The binder covers a mostly helical face of a methyl-accepting chemotaxis protein from Synechocystis. Leucines give this surface a greasy middle, acidic side chains lie alongside them, and a short loop forms one edge. The binder is a nanobody of 124 residues, numbered sequentially along its chain rather than by an antibody scheme.

Target sequence: MGIAVWSEDLACGYELIDLQHQHLFSLINSLDESLQKPITREELSLLLADLLEYTGFHFRCEEELMWSLDYPHLFEHRTIHEKLTKQVMDLQFRLQHEESTLAVFFDVSSFLADWLRHHIQENDIKMIHFVRRVLKEKQEQGKQVQAIG

Starting nanobody: QVQLVESGGGLVQAGDSLRLACAASGIDFEQFAMGWFRQAPGKEREYIARISPGGLNIYYADSVKGRYTISRDNAKNTAYLQMNSLKPEDTANYYCAATGGFSLLLRESGINYWGQGTQVTVSS

Predicted structure:
Amino acid sequence: MGIAVWSEDLACGYELIDLQHQHLFSLINSLDESLQKPITREELSLLLADLLEYTGFHFRCEEELMWSLDYPHLFEHRTIHEKLTKQVMDLQFRLQHEESTLAVFFDVSSFLADWLRHHIQENDIKMIHFVRRVLKEKQEQGKQVQAIG
Amino acid sequence: QVQLVESGGGLVQAGDSLRLACAASGIDFEQFAMGWFRQAPGKEREYIARISPGGLNIYYADSVKGRYTISRDNAKNTAYLQMNSLKPEDTANYYCAATGGFSLLLRESGINYWGQGTQVTVSS
Repeated sequence: MGIAVWSEDLACGYELIDLQHQHLFSLINSLDESLQKPITREELSLLLADLLEYTGFHFRCEEELMWSLDYPHLFEHRTIHEKLTKQVMDLQFRLQHEESTLAVFFDVSSFLADWLRHHIQENDIKMIHFVRRVLKEKQEQGKQVQAIG
Repeated sequence: QVQLVESGGGLVQAGDSLRLACAASGIDFEQFAMGWFRQAPGKEREYIARISPGGLNIYYADSVKGRYTISRDNAKNTAYLQMNSLKPEDTANYYCAATGGFSLLLRESGINYWGQGTQVTVSS
């Protein structure tokens, strides 16, 4: 059992996003597992780089969805994404430039697990609820147009 | 069934170039980091290059840095290793490897799938 535990109350009901969230939990658990073993600076740097790559992909998927459906809180949500991205980039920078201790990074996986759970609960579920509602309304408008013909 | 199939190996002369390819099937290729290992006769297997699932983060061992280039084409489920300025000491069996999740450490223990290898022989 990892520190980033997926549960069904985190599911937003949009398959692509739910699968990406589950993958993020898996990545955080792998990071945590790696931090419990002897690890080199190079290995930790690669793990953080790959985390940044996937979170960037995931955040872009969410932001494109929000933009395409005119989600009213897109700017606020994107700002939250940018803040985390910068925090992880700052950790990467410090890892490459600080001589001594990896102990500074031992709490990183716990921080990320808590951040992700909170972000899903407070932000992503609301965003996906909006997306699903808008898509259902568009589908219903299409049915009314077809019934006239 | 997962398969990683290497191609492009052969006999070349020092200073030549070769391009190896690794065609993957049976996996969701875009979720895997791809890597290359090599094993010279009588030596332990060496992790020489790695490329992240999205292609943005790349690692090279010092022994090949500047001479080898790893790449991937996710539309073709294929990873590549361009090898330039080959030396006789590059003679080895070259293995493609795939790793999922965060098993991204530069260690054999993090590899989920292996190819069967392709021989590269560099004569002087």

At the start, the nanobody's CDR2 meets the target around Ala49, Asp50 and Glu53, while CDR3 lies across the leucines and reaches the loop at Pro38 and Ile39. All structures and effects on binding here are computational predictions, not measurements.

The first trial is Tyr59→Gln in CDR2, where the tyrosine rests against the target's Glu42 and Leu46. Predicted affinity is lower, and the starting design stays. The variant cannot be placed on the target with confidence, so its contacts are unknown, but a slim polar side chain probably covers Leu46 less well than an aromatic ring.

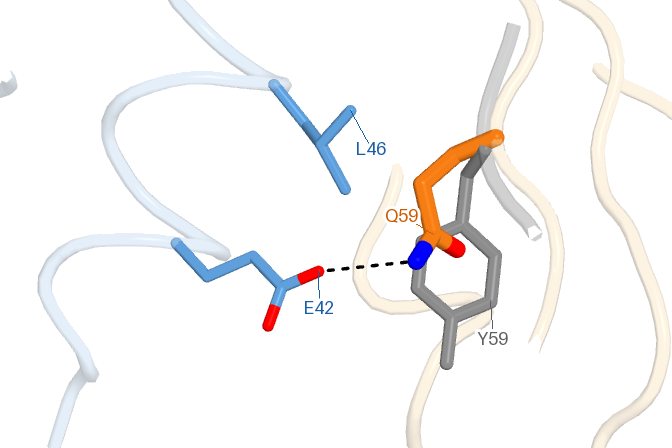
Tyr59→Gln beside the target's Glu42 and Leu46, with the old side chain in gray, the new one in orange and target residues in blue. In every panel, a dashed line is a polar contact in that particular model; the text counts only contacts that most of the models share.

The second trial pairs Gly54→Leu in CDR2 with Phe102→Ile in CDR3. The glycine makes a backbone hydrogen bond to the target's Glu53, and the phenylalanine touches its Leu27 and Ser30. The modelled interaction gets stronger, and both swaps are carried forward. Leu54 keeps the backbone bond and adds contact with the target's Glu53 and Phe57. Ile102 lies against Ser30 and Glu33 and bonds to Ser30 through its backbone, while the binder's Gln31 now meets the target's His23. The added nonpolar cover at position 54 may contribute, but the credit cannot be divided between the swaps.

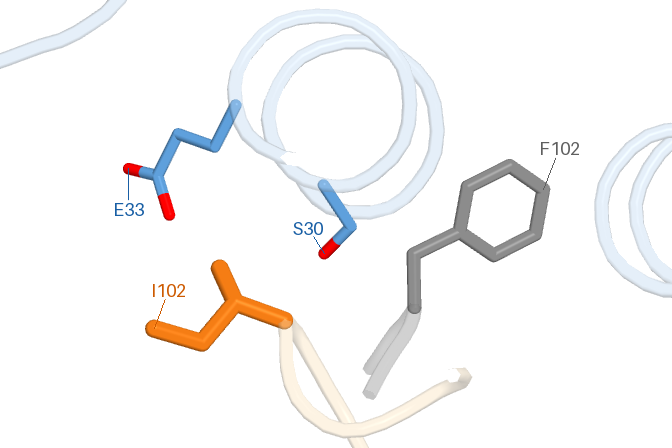
Phe102→Ile near the target's Ser30 and Glu33, with the old binder laid onto the new pose.

Next comes Leu104→Ala, at a CDR3 residue that touches the target's Leu47 in the best design so far. This swap is expected to hurt and is not kept. The alanine only grazes the target's Ser34, which suggests that a methyl group is too short to replace the leucine's nonpolar contact.

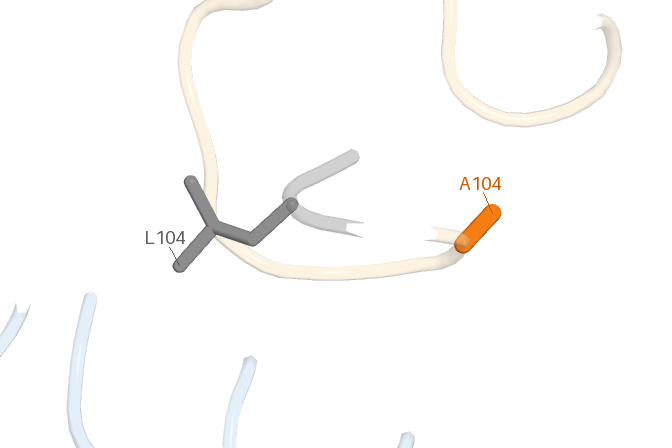
Leu104→Ala, with the old binder laid onto the new pose and no target residue close enough to be drawn.

Asn57→His changes a CDR2 residue that sits against the target's Ala49 and hydrogen-bonds to its backbone. The variant is a far poorer predicted binder and is dropped. No reliable pose emerges. A plausible reading is that the small amide fits closely against the helix, where a ring cannot reproduce its bonding geometry.

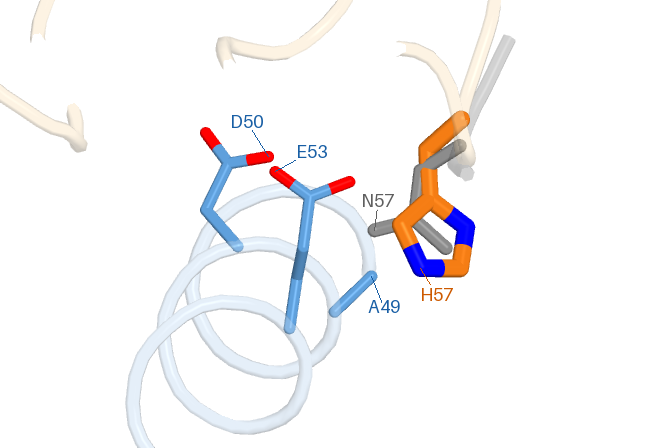
Asn57→His beside the target's Ala49, Asp50 and Glu53.

In the fifth trial, Arg107→Leu replaces a CDR3 side chain that forms a salt bridge with the target's Glu43 and a hydrogen bond to the backbone of Pro38. Predicted affinity is much lower, so the arginine stays. The model finds no convincing placement for the variant. Leucine has neither a charge nor a side-chain hydrogen-bond donor, and losing both links probably frees this edge of the interface.

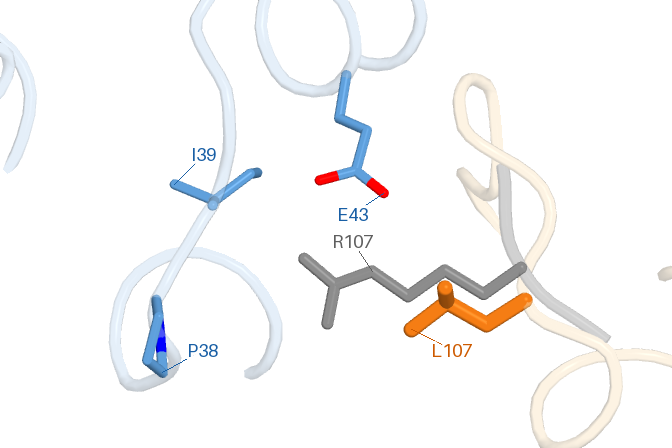
Arg107→Leu near the target's Pro38, Ile39 and Glu43, with the variant laid onto the earlier design's pose.

Ile102→Leu returns to the binder residue lying against the target's Ser30 and Glu33. The swap is predicted to stabilize the complex and joins the best design so far. Leu102 reaches the target's Leu27, Ser30, Leu31, Asp50 and Leu51, with backbone hydrogen bonds to Ser30 and Ser34. Elsewhere, the binder's Asn57 regains a bond to Asp50 that it had at the start, and Leu104 settles against Ser34. Since the two side chains are isomers, shape is the likely cause: leucine branches farther from the backbone and seems to reach deeper among the target's leucines.

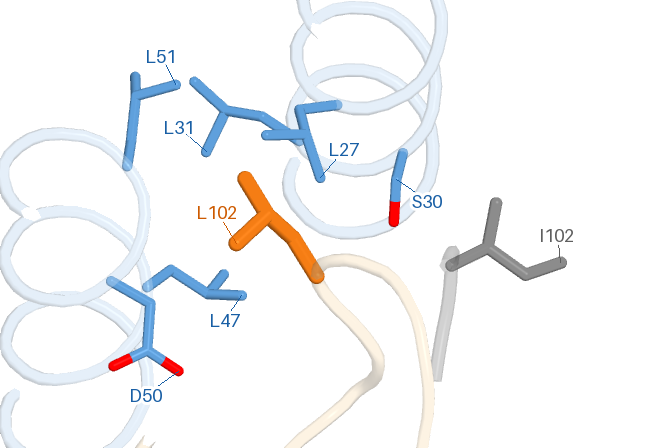
Ile102→Leu among the target's Leu27, Ser30, Leu31, Leu47, Asp50 and Leu51, with the old binder laid onto the new pose.

The seventh trial is Tyr59→Trp, at a point where the binder's tyrosine only brushes the target's Glu42. Predicted affinity is higher, and the tryptophan is kept. It hydrogen-bonds to Glu42 and lies against both that residue and Leu46. The binder's Leu105 picks up the target's Ile39 and Glu43, although Leu104 leaves Ser34. An indole offers a broad nonpolar face along with an NH donor, which would suit a leucine next to a carboxylate and agrees with glutamine's poorer showing.

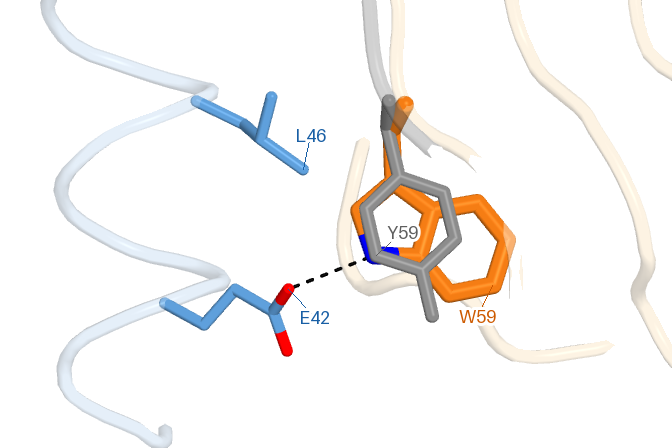
Tyr59→Trp beside the target's Glu42 and Leu46.

Ser52→Asn alters a CDR2 residue that hydrogen-bonds to the target's Glu53. The modelled interaction gets much weaker, and the serine remains. The variant's pose is too uncertain to read. Asparagine can also donate a hydrogen bond, so its extra size may be the trouble in a loop that sits close around Glu53.

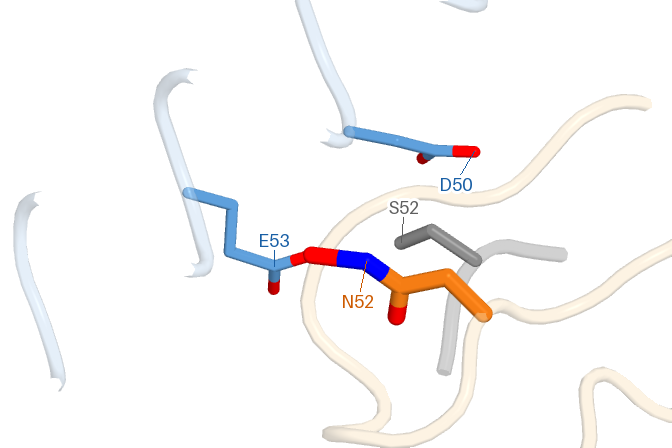
Ser52→Asn near the target's Asp50 and Glu53.

Gln31→Tyr moves to CDR1, where the glutamine makes only glancing contact with the target's His23. Predicted affinity is about the same, and the swap is not adopted. The tyrosine does lie against His23, while the binder's Leu104 regains Ser34 and Leu105 loses Ile39. These changes may cancel, or this peripheral position may simply matter little.

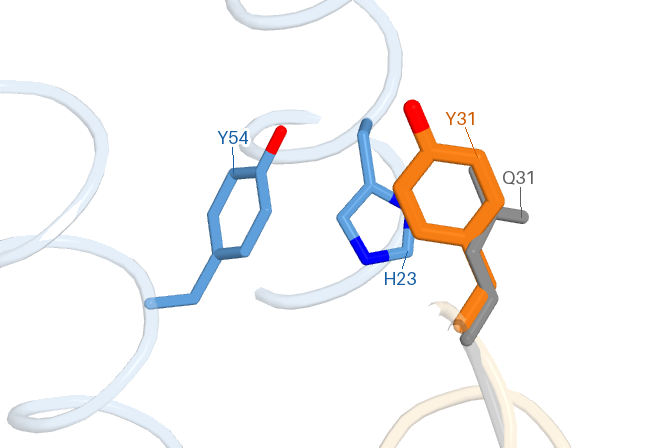
Gln31→Tyr near the target's His23 and Tyr54.

The tenth trial, Leu105→Tyr, changes a CDR3 residue touching the target's Ser34, Ile39 and Glu43. This variant is a poorer predicted binder and is set aside. The tyrosine lies instead against Leu46, Leu47 and Asp50, and hydrogen-bonds to Asp50. The new bond evidently does not make up for the change, perhaps because the long ring is awkward to accommodate here.

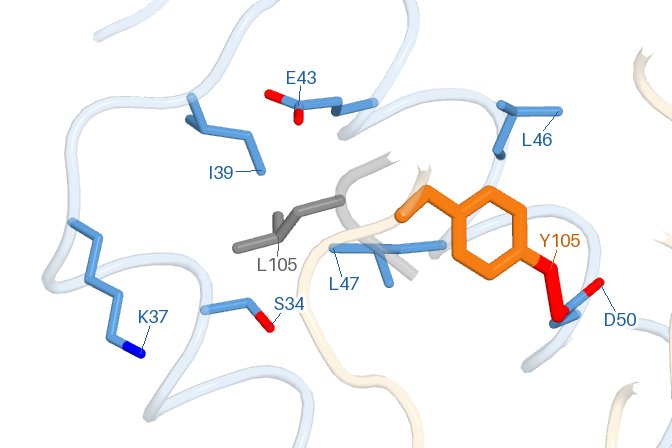
Leu105→Tyr among the target's Ser34, Lys37, Ile39, Glu43, Leu46, Leu47 and Asp50.

Leu105→Pro starts from the same leucine, with its contacts to the target's Ser34, Ile39 and Glu43. The swap is expected to help and becomes part of the best design so far. Pro105 nestles against Glu43, Leu46 and Leu47. Around it, the binder's Leu102 reaches Leu47, Leu104 gains a backbone bond to Ser34, and Gly55 gains one to Glu53. In exchange, Trp59 loses its close packing with Glu42, and Leu106 its contact with Glu43. Tyrosine also reached Leu46 and Leu47, so touching them cannot be the whole explanation. Proline's compact ring probably fits better and may hold CDR3 in a favorable shape.

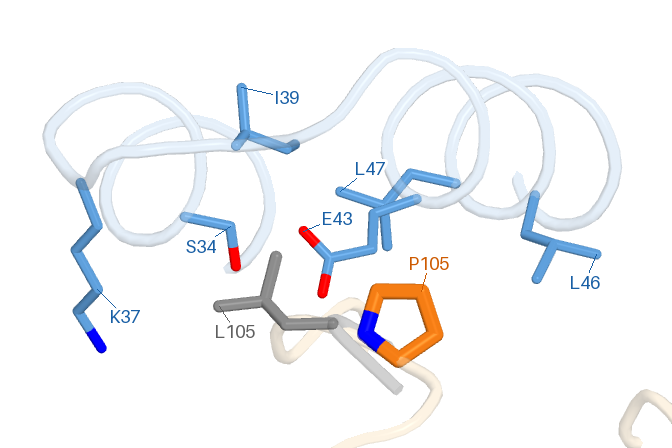
Leu105→Pro among the target's Ser34, Lys37, Ile39, Glu43, Leu46 and Leu47.

The twelfth trial combines Leu104→Phe and Leu106→Phe on either side of the proline. Leu104 touches the target's Ser34, Lys37 and Ile39 and has its backbone bond to Ser34, while Leu106 touches Glu42 and Leu46. Together the swaps are predicted to destabilize the complex, and both leucines stay. Phe104 retains contact with Ser34 and Lys37 but loses Ile39 and the bond. Phe106 adds Glu43, and the target's Leu46 now meets the binder's Arg50 instead of Trp59. The rings may crowd a snug arrangement, though neither can be blamed alone.

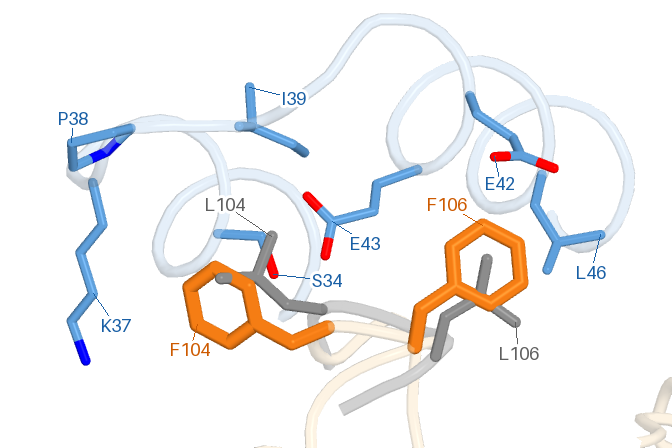
Leu104→Phe and Leu106→Phe near the target's Ser34, Lys37, Pro38, Ile39, Glu42, Glu43 and Leu46.

Pro105→Arg replaces the ring that sits against the target's Glu43, Leu46 and Leu47. Predicted affinity is far lower, and the proline is retained. The arginine forms a salt bridge with Glu43, bonds to the backbone of Ser34, and touches Ser34 and Ile39. The binder's Leu106 also gains contact and a backbone bond with Glu43. However, position 105 no longer covers the two leucines, and Leu104 loses its hold on Ser34 and Lys37. The new polar links seem a poor trade for that close fit.

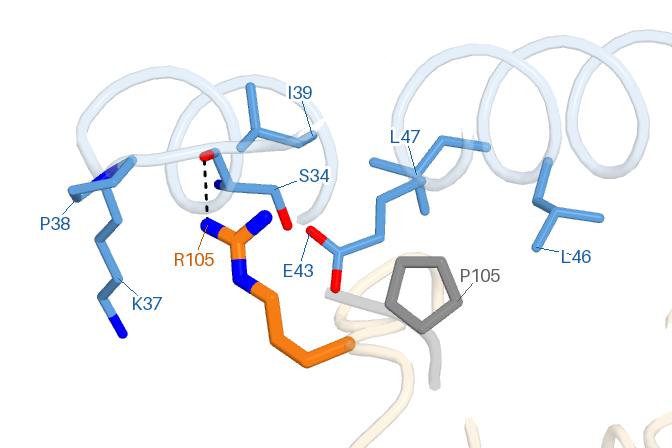
Pro105→Arg among the target's Ser34, Lys37, Pro38, Ile39, Glu43, Leu46 and Leu47.

With Asn57→Ile, the binder residue being changed rests on the target's Ala49 and hydrogen-bonds to both its backbone and Asp50. The modelled interaction becomes much weaker, and the swap is discarded. The nanobody shifts to a different pose, in which Ile57 has no consistent partner on the target. Taken with the histidine result, this suggests that the position needs both asparagine's small size and its hydrogen bonds.

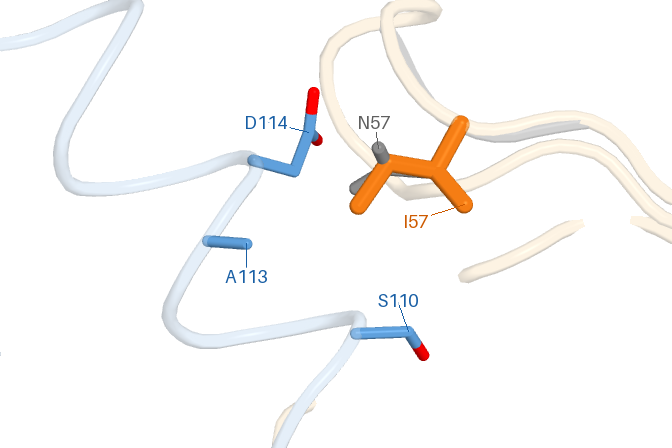
Asn57→Ile with the target's Ser110, Ala113 and Asp114, and the old binder laid onto the new pose.

Pro105→Asp again changes the binder residue lying against the target's Glu43, Leu46 and Leu47. It is expected to hurt greatly and is not kept. The model cannot settle on a trustworthy complex. A carboxylate here would probably be repelled by Glu43 and costly to bury against leucines, and the loop would also lose proline's restraint.

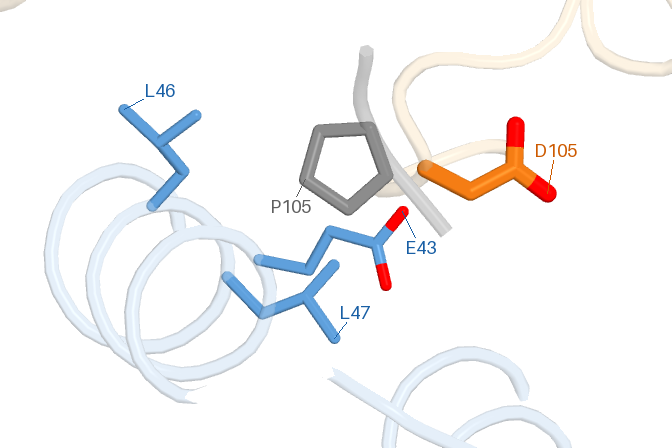
Pro105→Asp beside the target's Glu43, Leu46 and Leu47.

The best design overall comes from the eleventh trial and carries Gly54→Leu, Tyr59→Trp, Phe102→Leu and Leu105→Pro. It is a far better predicted binder than the starting nanobody, and its interface is modelled with confidence.

Final nanobody: QVQLVESGGGLVQAGDSLRLACAASGIDFEQFAMGWFRQAPGKEREYIARISPLGLNIWYADSVKGRYTISRDNAKNTAYLQMNSLKPEDTANYYCAATGGLSLPLRESGINYWGQGTQVTVSS

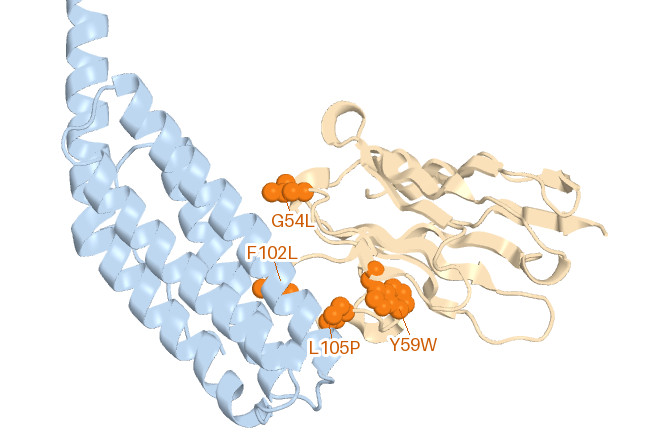
The whole final complex, with the target in pale blue, the binder in pale orange and the side chains that differ from the start as orange spheres.

Against this target, the predictions favor compact nonpolar side chains in CDR3. The binder's Leu102 reaches among the target's Leu27, Leu31, Leu47 and Leu51, and Pro105 covers Leu46 and Leu47, flanked by leucines at 104 and 106. In CDR2, a broad aromatic donor, Trp59, suits the target's Glu42 and Leu46. Leu54 adds contact with the target's Phe57, though it was never tested alone.

Around these, the predictions favor keeping the binder's polar anchors: Ser52 for Glu53, Asn57 for Ala49 and Asp50, and Arg107 for Glu43 and the Pro38 backbone. The binder's Arg50 also pairs with the target's Asp50, but was not varied. The changes to avoid are bulkier residues at 52 or 57, leucine in place of Arg107, glutamine at 59, alanine at 104, phenylalanines at 104 and 106 together, and tyrosine or either charge at 105.